# Fitting a helical minibinder to actin-related protein 2/3 complex subunit 3

This site on actin-related protein 2/3 complex subunit 3 mixes exposed aromatic rings with charged side chains. A binder has to cover the greasy surfaces without stripping water from polar groups and leaving them unpaired.

Target sequence: MCGMGVLPIKTKYKGPAPRYTGPADQPDIIDEAISFFKANVLFRNYEVKGPADRVLIYLTLYISQAINQMVNQSKGGAQKNLFNLAIQNFAVPGDKNFALAGFVSNPANRAEADQIRQYLTQLRQETGDRLIEAVYAFGENEPSKWWMCFSKRKFLNKNL

Starting minibinder, 81 residues: GLSEEEREEYRRLFREYVEESDEVFNHLMRNGADDETLEQAEEDSFAIVRELQRSYDAGEPVDVEEFEEKLRRLRRKYLGQ

Backbone model:
């Protein structure tokens, strides 16, 4: 779908992703994106070997935006911010402001355009929920410093 | 630049750096380390990756053994090994 893999994910959110039917402890694409986020940001060279890699690149950018929304926020504040971030009118493949133009294909028709928006919404919602649990694992009053040092204001301005 | 083999080695080293730093920071936060300790750990950890990233950006080969020794020192300092 627009050259992006439509992958099974472990989620309560309805959308185009196939229902995940495998073992609960096996990582899905969202688990992969979260666990490798910091390394991928440091490496900065994203090779596209297949449709799944386009999803990983998208989620890496989304996680970067999401952690920036958590700076100086409690868990509750971050949940509110990420709820809004996930469902806002974001750019999709085919839009002139889409960040990954050149890595993906334009939607072939209106049905595919509607499906890709729903898929990206589903991915954003589930990624946000999981990221919140990781970032606030050691306290609900403020985010993990180890995650926050990868926000744009701290990490990119610090000689990396 | 770097060969494909050298780029893949850097990818592995960045992942290893993050895995090791994750363990250090999770340990410190789980045990309630104060802000001064967390700040020092951040400085020590970033000193390691700053050099790795500098050599990566410059297209230079990495001294893997020196990098591994820096990670072992980080673990020893904060995990008590």
């Amino acid at each position: 779908m627009c050259g992006m893999g439509v992958l099974p994910i472990k989620t309560k959110y309805k959308g185009p992703a196939p229902r995940y039917t495998g073992p609960a402890d096996q990582p899905d694409i969202i688990d992969e994106a979260i666990s490798f986020f910091k390394a991928n940001v440091l490496f900065r060279n994203y090779e596209v070997k297949g449709p799944a890699d386009r999803v990983l690149i998208y989620l890496t950018l989304y996680i970067s935006q999401a952690i920036n929304q958590m700076v100086n926020q409690s868990k509750g504040g971050a949940q509110k911010n990420l709820f809004n971030l996930a469902i806002q009118n974001f750019a999709v493949p085919g839009d002139k402001n889409f960040a990954l133009a050149g890595f993906v294909s334009n939607p072939a028709n209106r049905a595919e355009a509607d499906q890709i928006r729903q898929y990206l919404t589903q991915l954003r919602q589930e990624t946000g929920d999981r990221l919140i649990e990781a970032v606030y694992a050691f306290g609900e009053n403020e985010p993990s410093k180890w995650w926050m040092c990868f926000s744009k204001r701290k990490f990119l301005n610090k000689n990396l | 630049g770097l060969s494909e083999e050298e780029r893949e080695e850097y990818r592995r080293l960045f992942r290893e750096y993050v895995e090791e730093s994750d363990e250090v920071f999770n340990h410190l936060m789980r045990n309630g380390a104060d802000d001064e300790t967390l700040e020092q750990a951040e400085e020590d950890s970033f000193a390691i990756v700053r050099e790795l990233q500098r050599s990566y950006d410059a297209g230079e080969p990495v001294d893997v053994e020196e990098f591994e020794e820096k990670l072992r020192r980080l673990r020893r300092k904060y995990l008590g090994q």

All structures and binding effects here are computed estimates, and only experiments could confirm them. Each variant is compared with the parent sequence, the best design up to that point.

## The helical face and its charged rim

R15E/S45K underperforms badly in silico. In the parent sequence, binder Arg15 on helix 1 lies against target Phe36 and Ala39, while Ser45 on helix 2 grazes target Trp146. The variant cannot be placed reliably on the target, so its contacts offer no explanation.

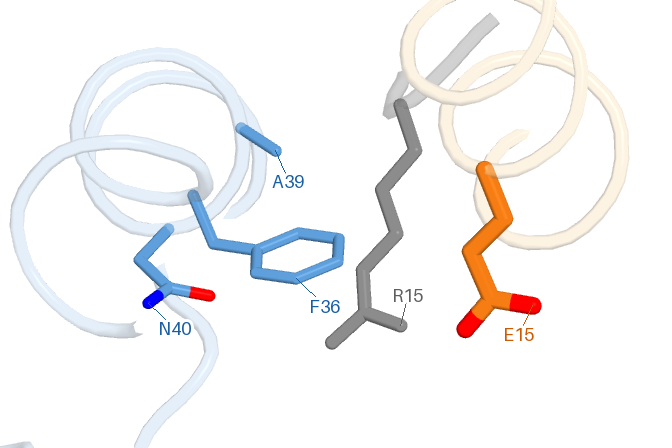
R15E beside target Phe36, Ala39 and Asn40, with the old side chain gray, the new one orange and target residues blue. Only one of the repeated predictions is pictured each time, with dashes for its possible hydrogen bonds; the discussion ignores those that don't recur across predictions.

R7E/Q53K is inferior by the score. Binder Glu7 forms a salt bridge with target Arg44, and Lys53 keeps glutamine's hydrogen bond to the target Leu42 backbone. However, binder Tyr17 and Val49 lose their packing against Leu42, and binder Tyr56 shifts its hydrogen bond from the backbone of target Phe43 to that of Arg44. The lost packing may outweigh the new charge pair.

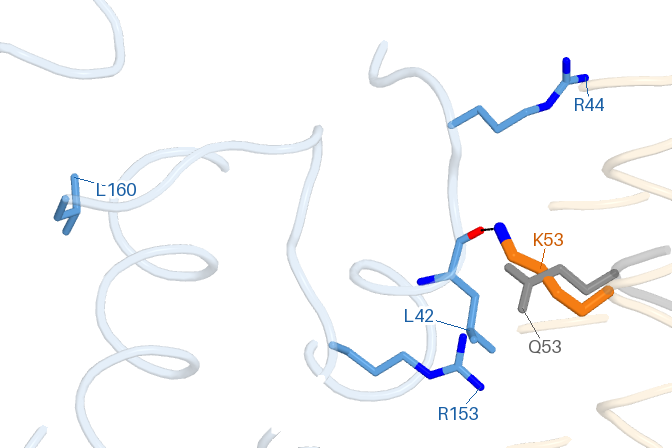
Q53K with target Leu42, Arg44, Arg153 and Leu160.

By the model, Y10S/D22A is far less likely to bind. Binder Tyr10 only brushes target Phe43, whereas Asp22 pairs with target Lys38 and hydrogen-bonds to Trp146. Alanine can do neither, making D22A the likelier culprit, although the variant yields no trustworthy arrangement to check.

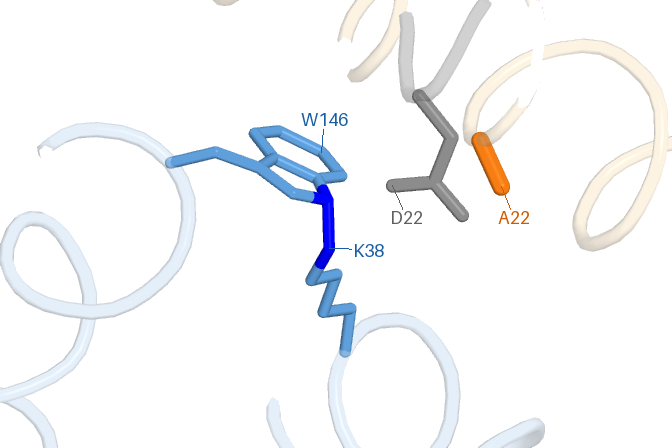
D22A with target Lys38 and Trp146.

Y10N/R11L scores about level with the parent sequence and is not kept. Binder position 10 still skims target Phe43, and Leu11 rests on that ring as arginine does, suggesting that this contact mainly needs a stretch of hydrocarbon.

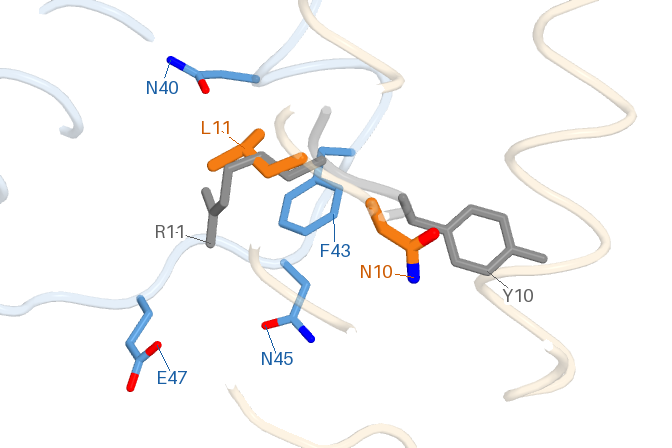
Y10N/R11L near target Asn40, Phe43, Asn45 and Glu47.

Y17F/N26Q underperforms in silico. Binder Tyr17 spans target Leu42 and Trp146, but phenylalanine, lacking the hydroxyl, keeps only Leu42. Lengthening binder Asn26 to glutamine also loosens its contact with target Phe138. Either loss could be responsible.

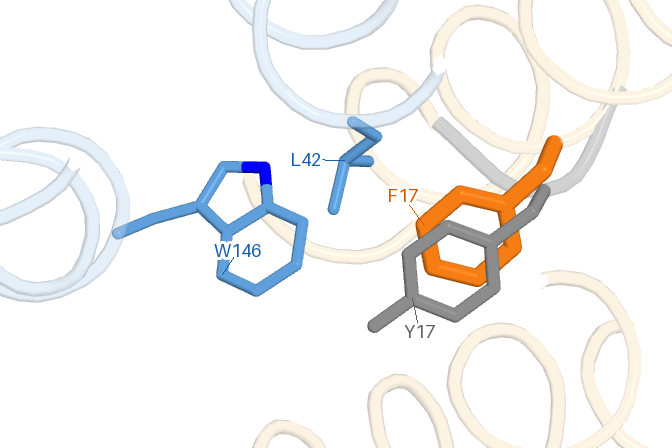
Y17F with target Leu42 and Trp146.

With V18A/L38N, the score is essentially unchanged, and the starting design remains the parent sequence. Binder Val18 touches target Lys38 and Ala39, while the smaller alanine reaches only Ala39. A new salt bridge from binder Arg15 to target Glu32 may compensate. Binder position 38 makes no lasting contact in either form.

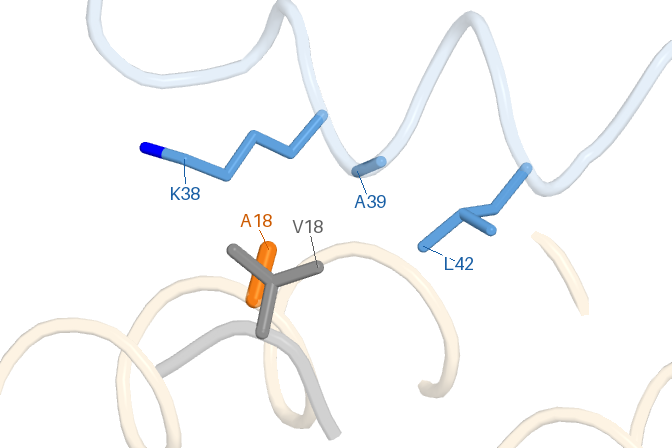
V18A beside target Lys38, Ala39 and Leu42.

## Around target Trp146

F25M/M29E outperforms the parent sequence in silico, and both changes carry forward. Binder Met25 takes over phenylalanine's contact with target Trp146. Glu29 keeps methionine's contact with target Phe138, then adds hydrogen bonds to Ser144 and the backbone of Lys145 and Trp146. Backbone NH groups at the start of a helix often lack partners, so a carboxylate plausibly suits this spot.

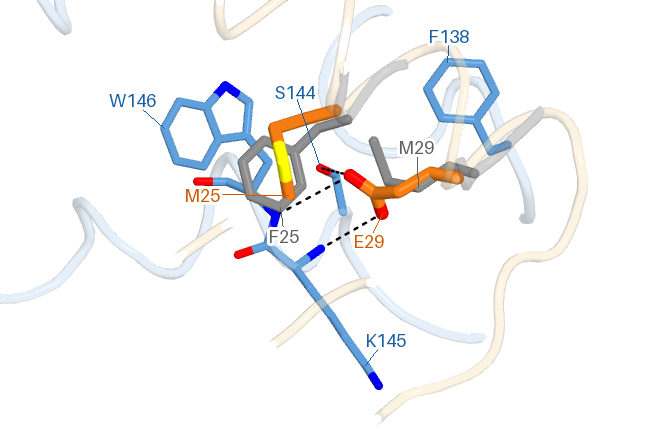
F25M/M29E with target Phe138, Ser144, Lys145 and Trp146.

Against this new parent sequence, M25D/D35Q is inferior by the score. Binder Asp25 still meets target Trp146, but puts a charge against the ring and near binder Glu29, which loses its hydrogen bonds to target Ser144 and Lys145. D35Q also removes a salt bridge to Lys145. Both changes may unsettle the same polar network.

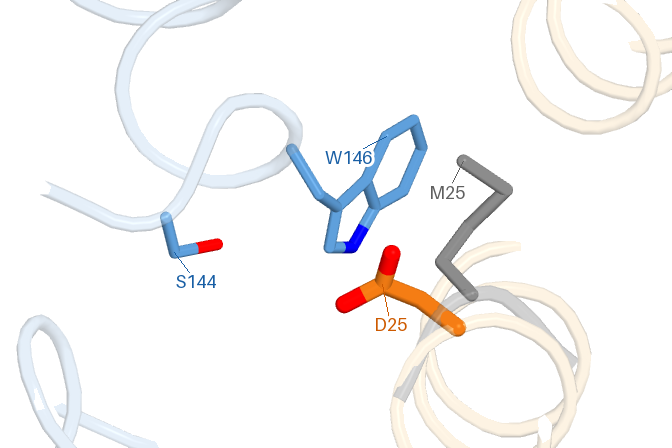
M25D beside target Ser144 and Trp146.

F46Y/D57Y makes binding much less likely, by the model. Binder Phe46 nestles among target Trp146, Cys149 and Phe150, whereas tyrosine gives up that packing and merely grazes Arg153, perhaps because its hydroxyl fits poorly in a nonpolar recess. Replacing binder Asp57 simultaneously sacrifices the salt bridge to target Arg44.

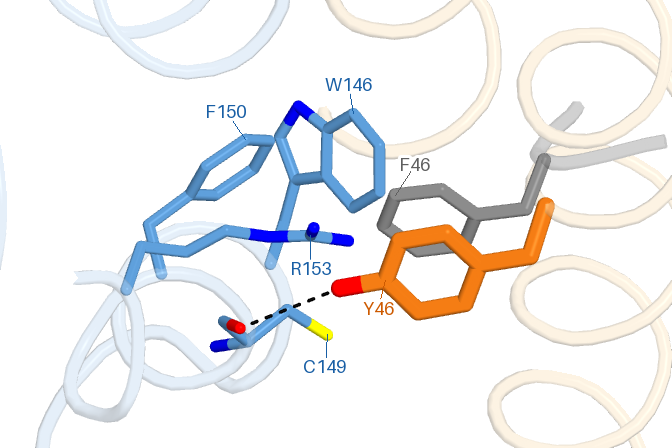
F46Y with target Trp146, Cys149, Phe150 and Arg153.

## From target Phe36 to Asn45, and across to Cys149

In silico, R15L/E42D underperforms. Binder Leu15 retains arginine's contact with target Phe36 and adds Ala39, while shortening binder Glu42 to aspartate largely withdraws it from target Cys149. The cost could come from that shorter reach or from losing arginine's charge.

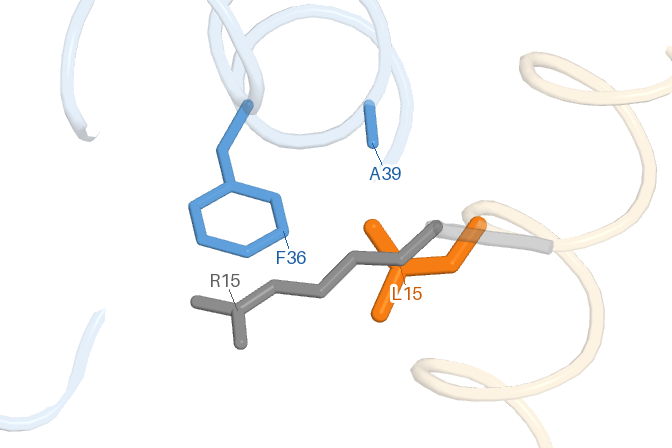
R15L with target Phe36 and Ala39.

Y56F/D57E roughly ties by the score and is set aside. Binder Phe56 stays on target Phe43 and also meets Asn45, while Glu57 preserves the salt bridge to target Arg44. A ring and an acid seem sufficient at this end of helix 2.

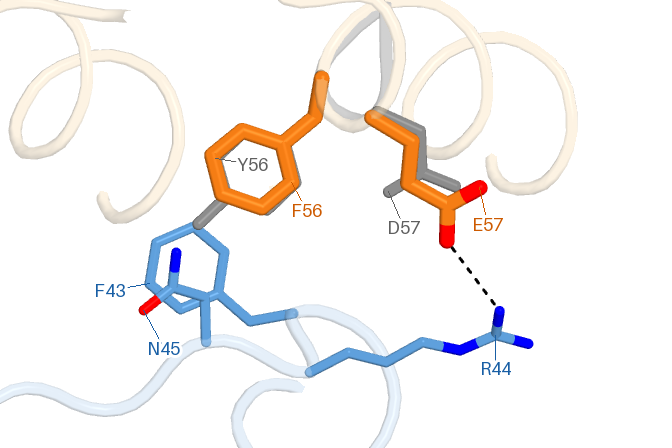
Y56F/D57E near target Phe43, Arg44 and Asn45.

V18N/E42M is superior by the score and becomes the parent sequence. Binder Asn18 keeps valine's contacts, adds target Phe36, and hydrogen-bonds to the backbone of target Ser35, Lys38 and Ala39, which valine's side chain cannot do. Binder Met42 covers target Trp146 as well as Cys149, a natural role for a flexible nonpolar chain. Elsewhere, binder Arg15 gains a salt bridge to target Glu32, though binder Glu29 loses its bond to the Trp146 backbone. Either change, or both, could supply the gain.

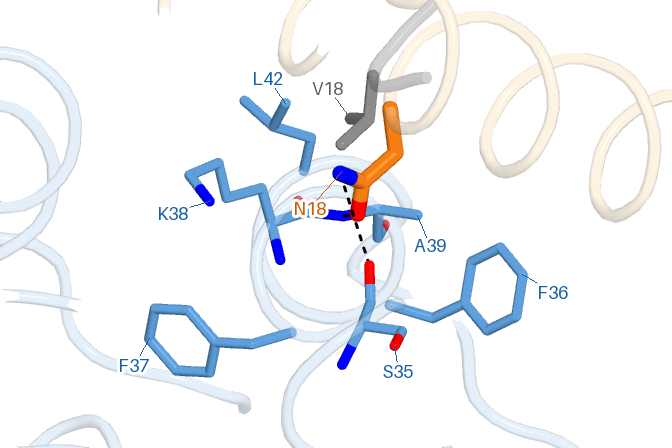
V18N with target Ser35, Phe36, Lys38 and Ala39.

The model finds R15K/V49L far less likely to bind. Binder Lys15 remains on target Phe36 but lacks arginine's salt bridge to Glu32. Binder Leu49 touches target Leu42 as valine does, yet binder Phe14 loses Leu42 and binder Arg11 leaves target Phe43 for Glu47. Even conservative changes can apparently disturb their neighbors, although the blame cannot be divided here.

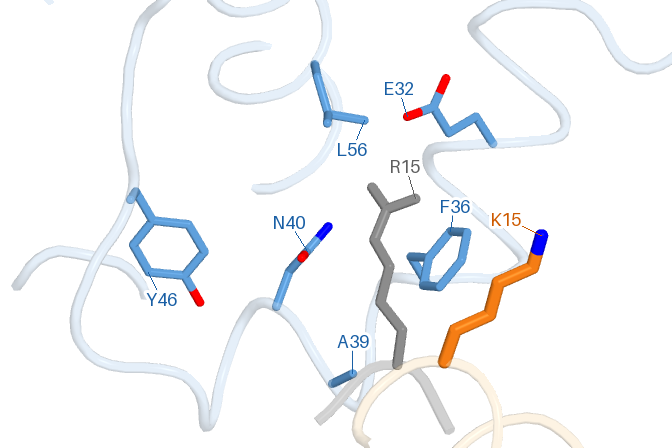
R15K near target Glu32, Phe36, Ala39 and Asn40.

## The nonpolar stretch from target Leu42 to Trp146

Y17E/S21H underperforms by a wide margin in silico. Binder Glu17 abandons tyrosine's contact with target Leu42, while the bulkier His21 takes serine's place against target Trp146. Binder Phe14 also comes off Leu42, and Asn18 loses its bond to the target Lys38 backbone. Uncovering Leu42 is a plausible cause, as is crowding by histidine.

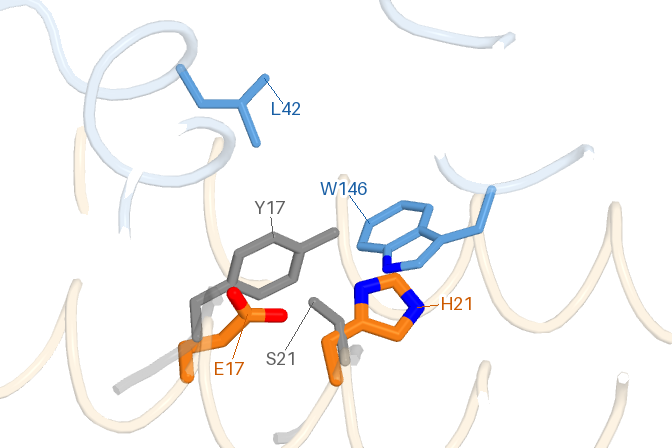
Y17E/S21H with target Leu42 and Trp146.

M25F/M42K is about as likely to bind as the parent sequence, by the model, and is not adopted. Binder Phe25 covers target Trp146 as methionine does. Binder Lys42 keeps target Cys149 but loses Trp146, while binder Glu29 regains its bond to the Trp146 backbone. This tolerance hints that Glu29 and Asn18 matter more to the earlier gains than the two methionines, though no variant isolates them.

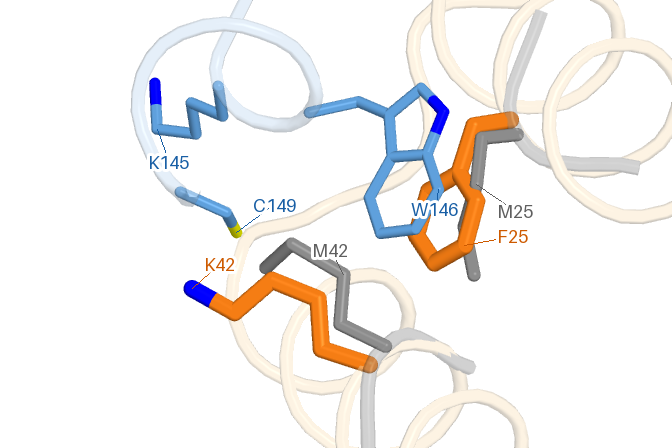
M25F/M42K beside target Lys145, Trp146 and Cys149.

## The whole interface

The best design overall carries V18N/F25M/M29E/E42M. It outperforms the start in silico, and its interface is predicted with confidence.

Final sequence: GLSEEEREEYRRLFREYNEESDEVMNHLERNGADDETLEQAMEDSFAIVRELQRSYDAGEPVDVEEFEEKLRRLRRKYLGQ

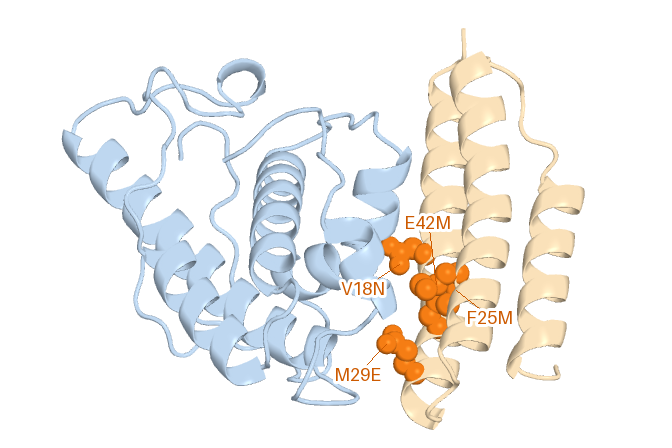
The final complex, with the target pale blue, the binder pale orange and side chains that differ from the start as orange spheres.

The predictions favor a nonpolar core: binder Phe14, Tyr17 and Val49 over target Leu42, an aromatic ring at binder position 56 against target Phe43, and binder Phe46 among target Trp146, Cys149 and Phe150. Binder position 25 accepts methionine or phenylalanine, and position 42 appears to prefer a long side chain.

Around that core, they favor polar groups with specific partners. Binder Asn18 and Glu29 reach the target backbone, while binder Arg15, Asp22 and Asp57 pair with target Glu32, Lys38 and Arg44, respectively. Glutamate also serves at position 57.

Because changes come in pairs, the warnings are provisional. In the binder, the predictions argue against replacing Arg15, Tyr17 or Asp22, adding a hydroxyl to Phe46, or placing an acid at position 25. They also disfavor changes that loosen the packing around target Leu42, even when a new salt bridge appears elsewhere.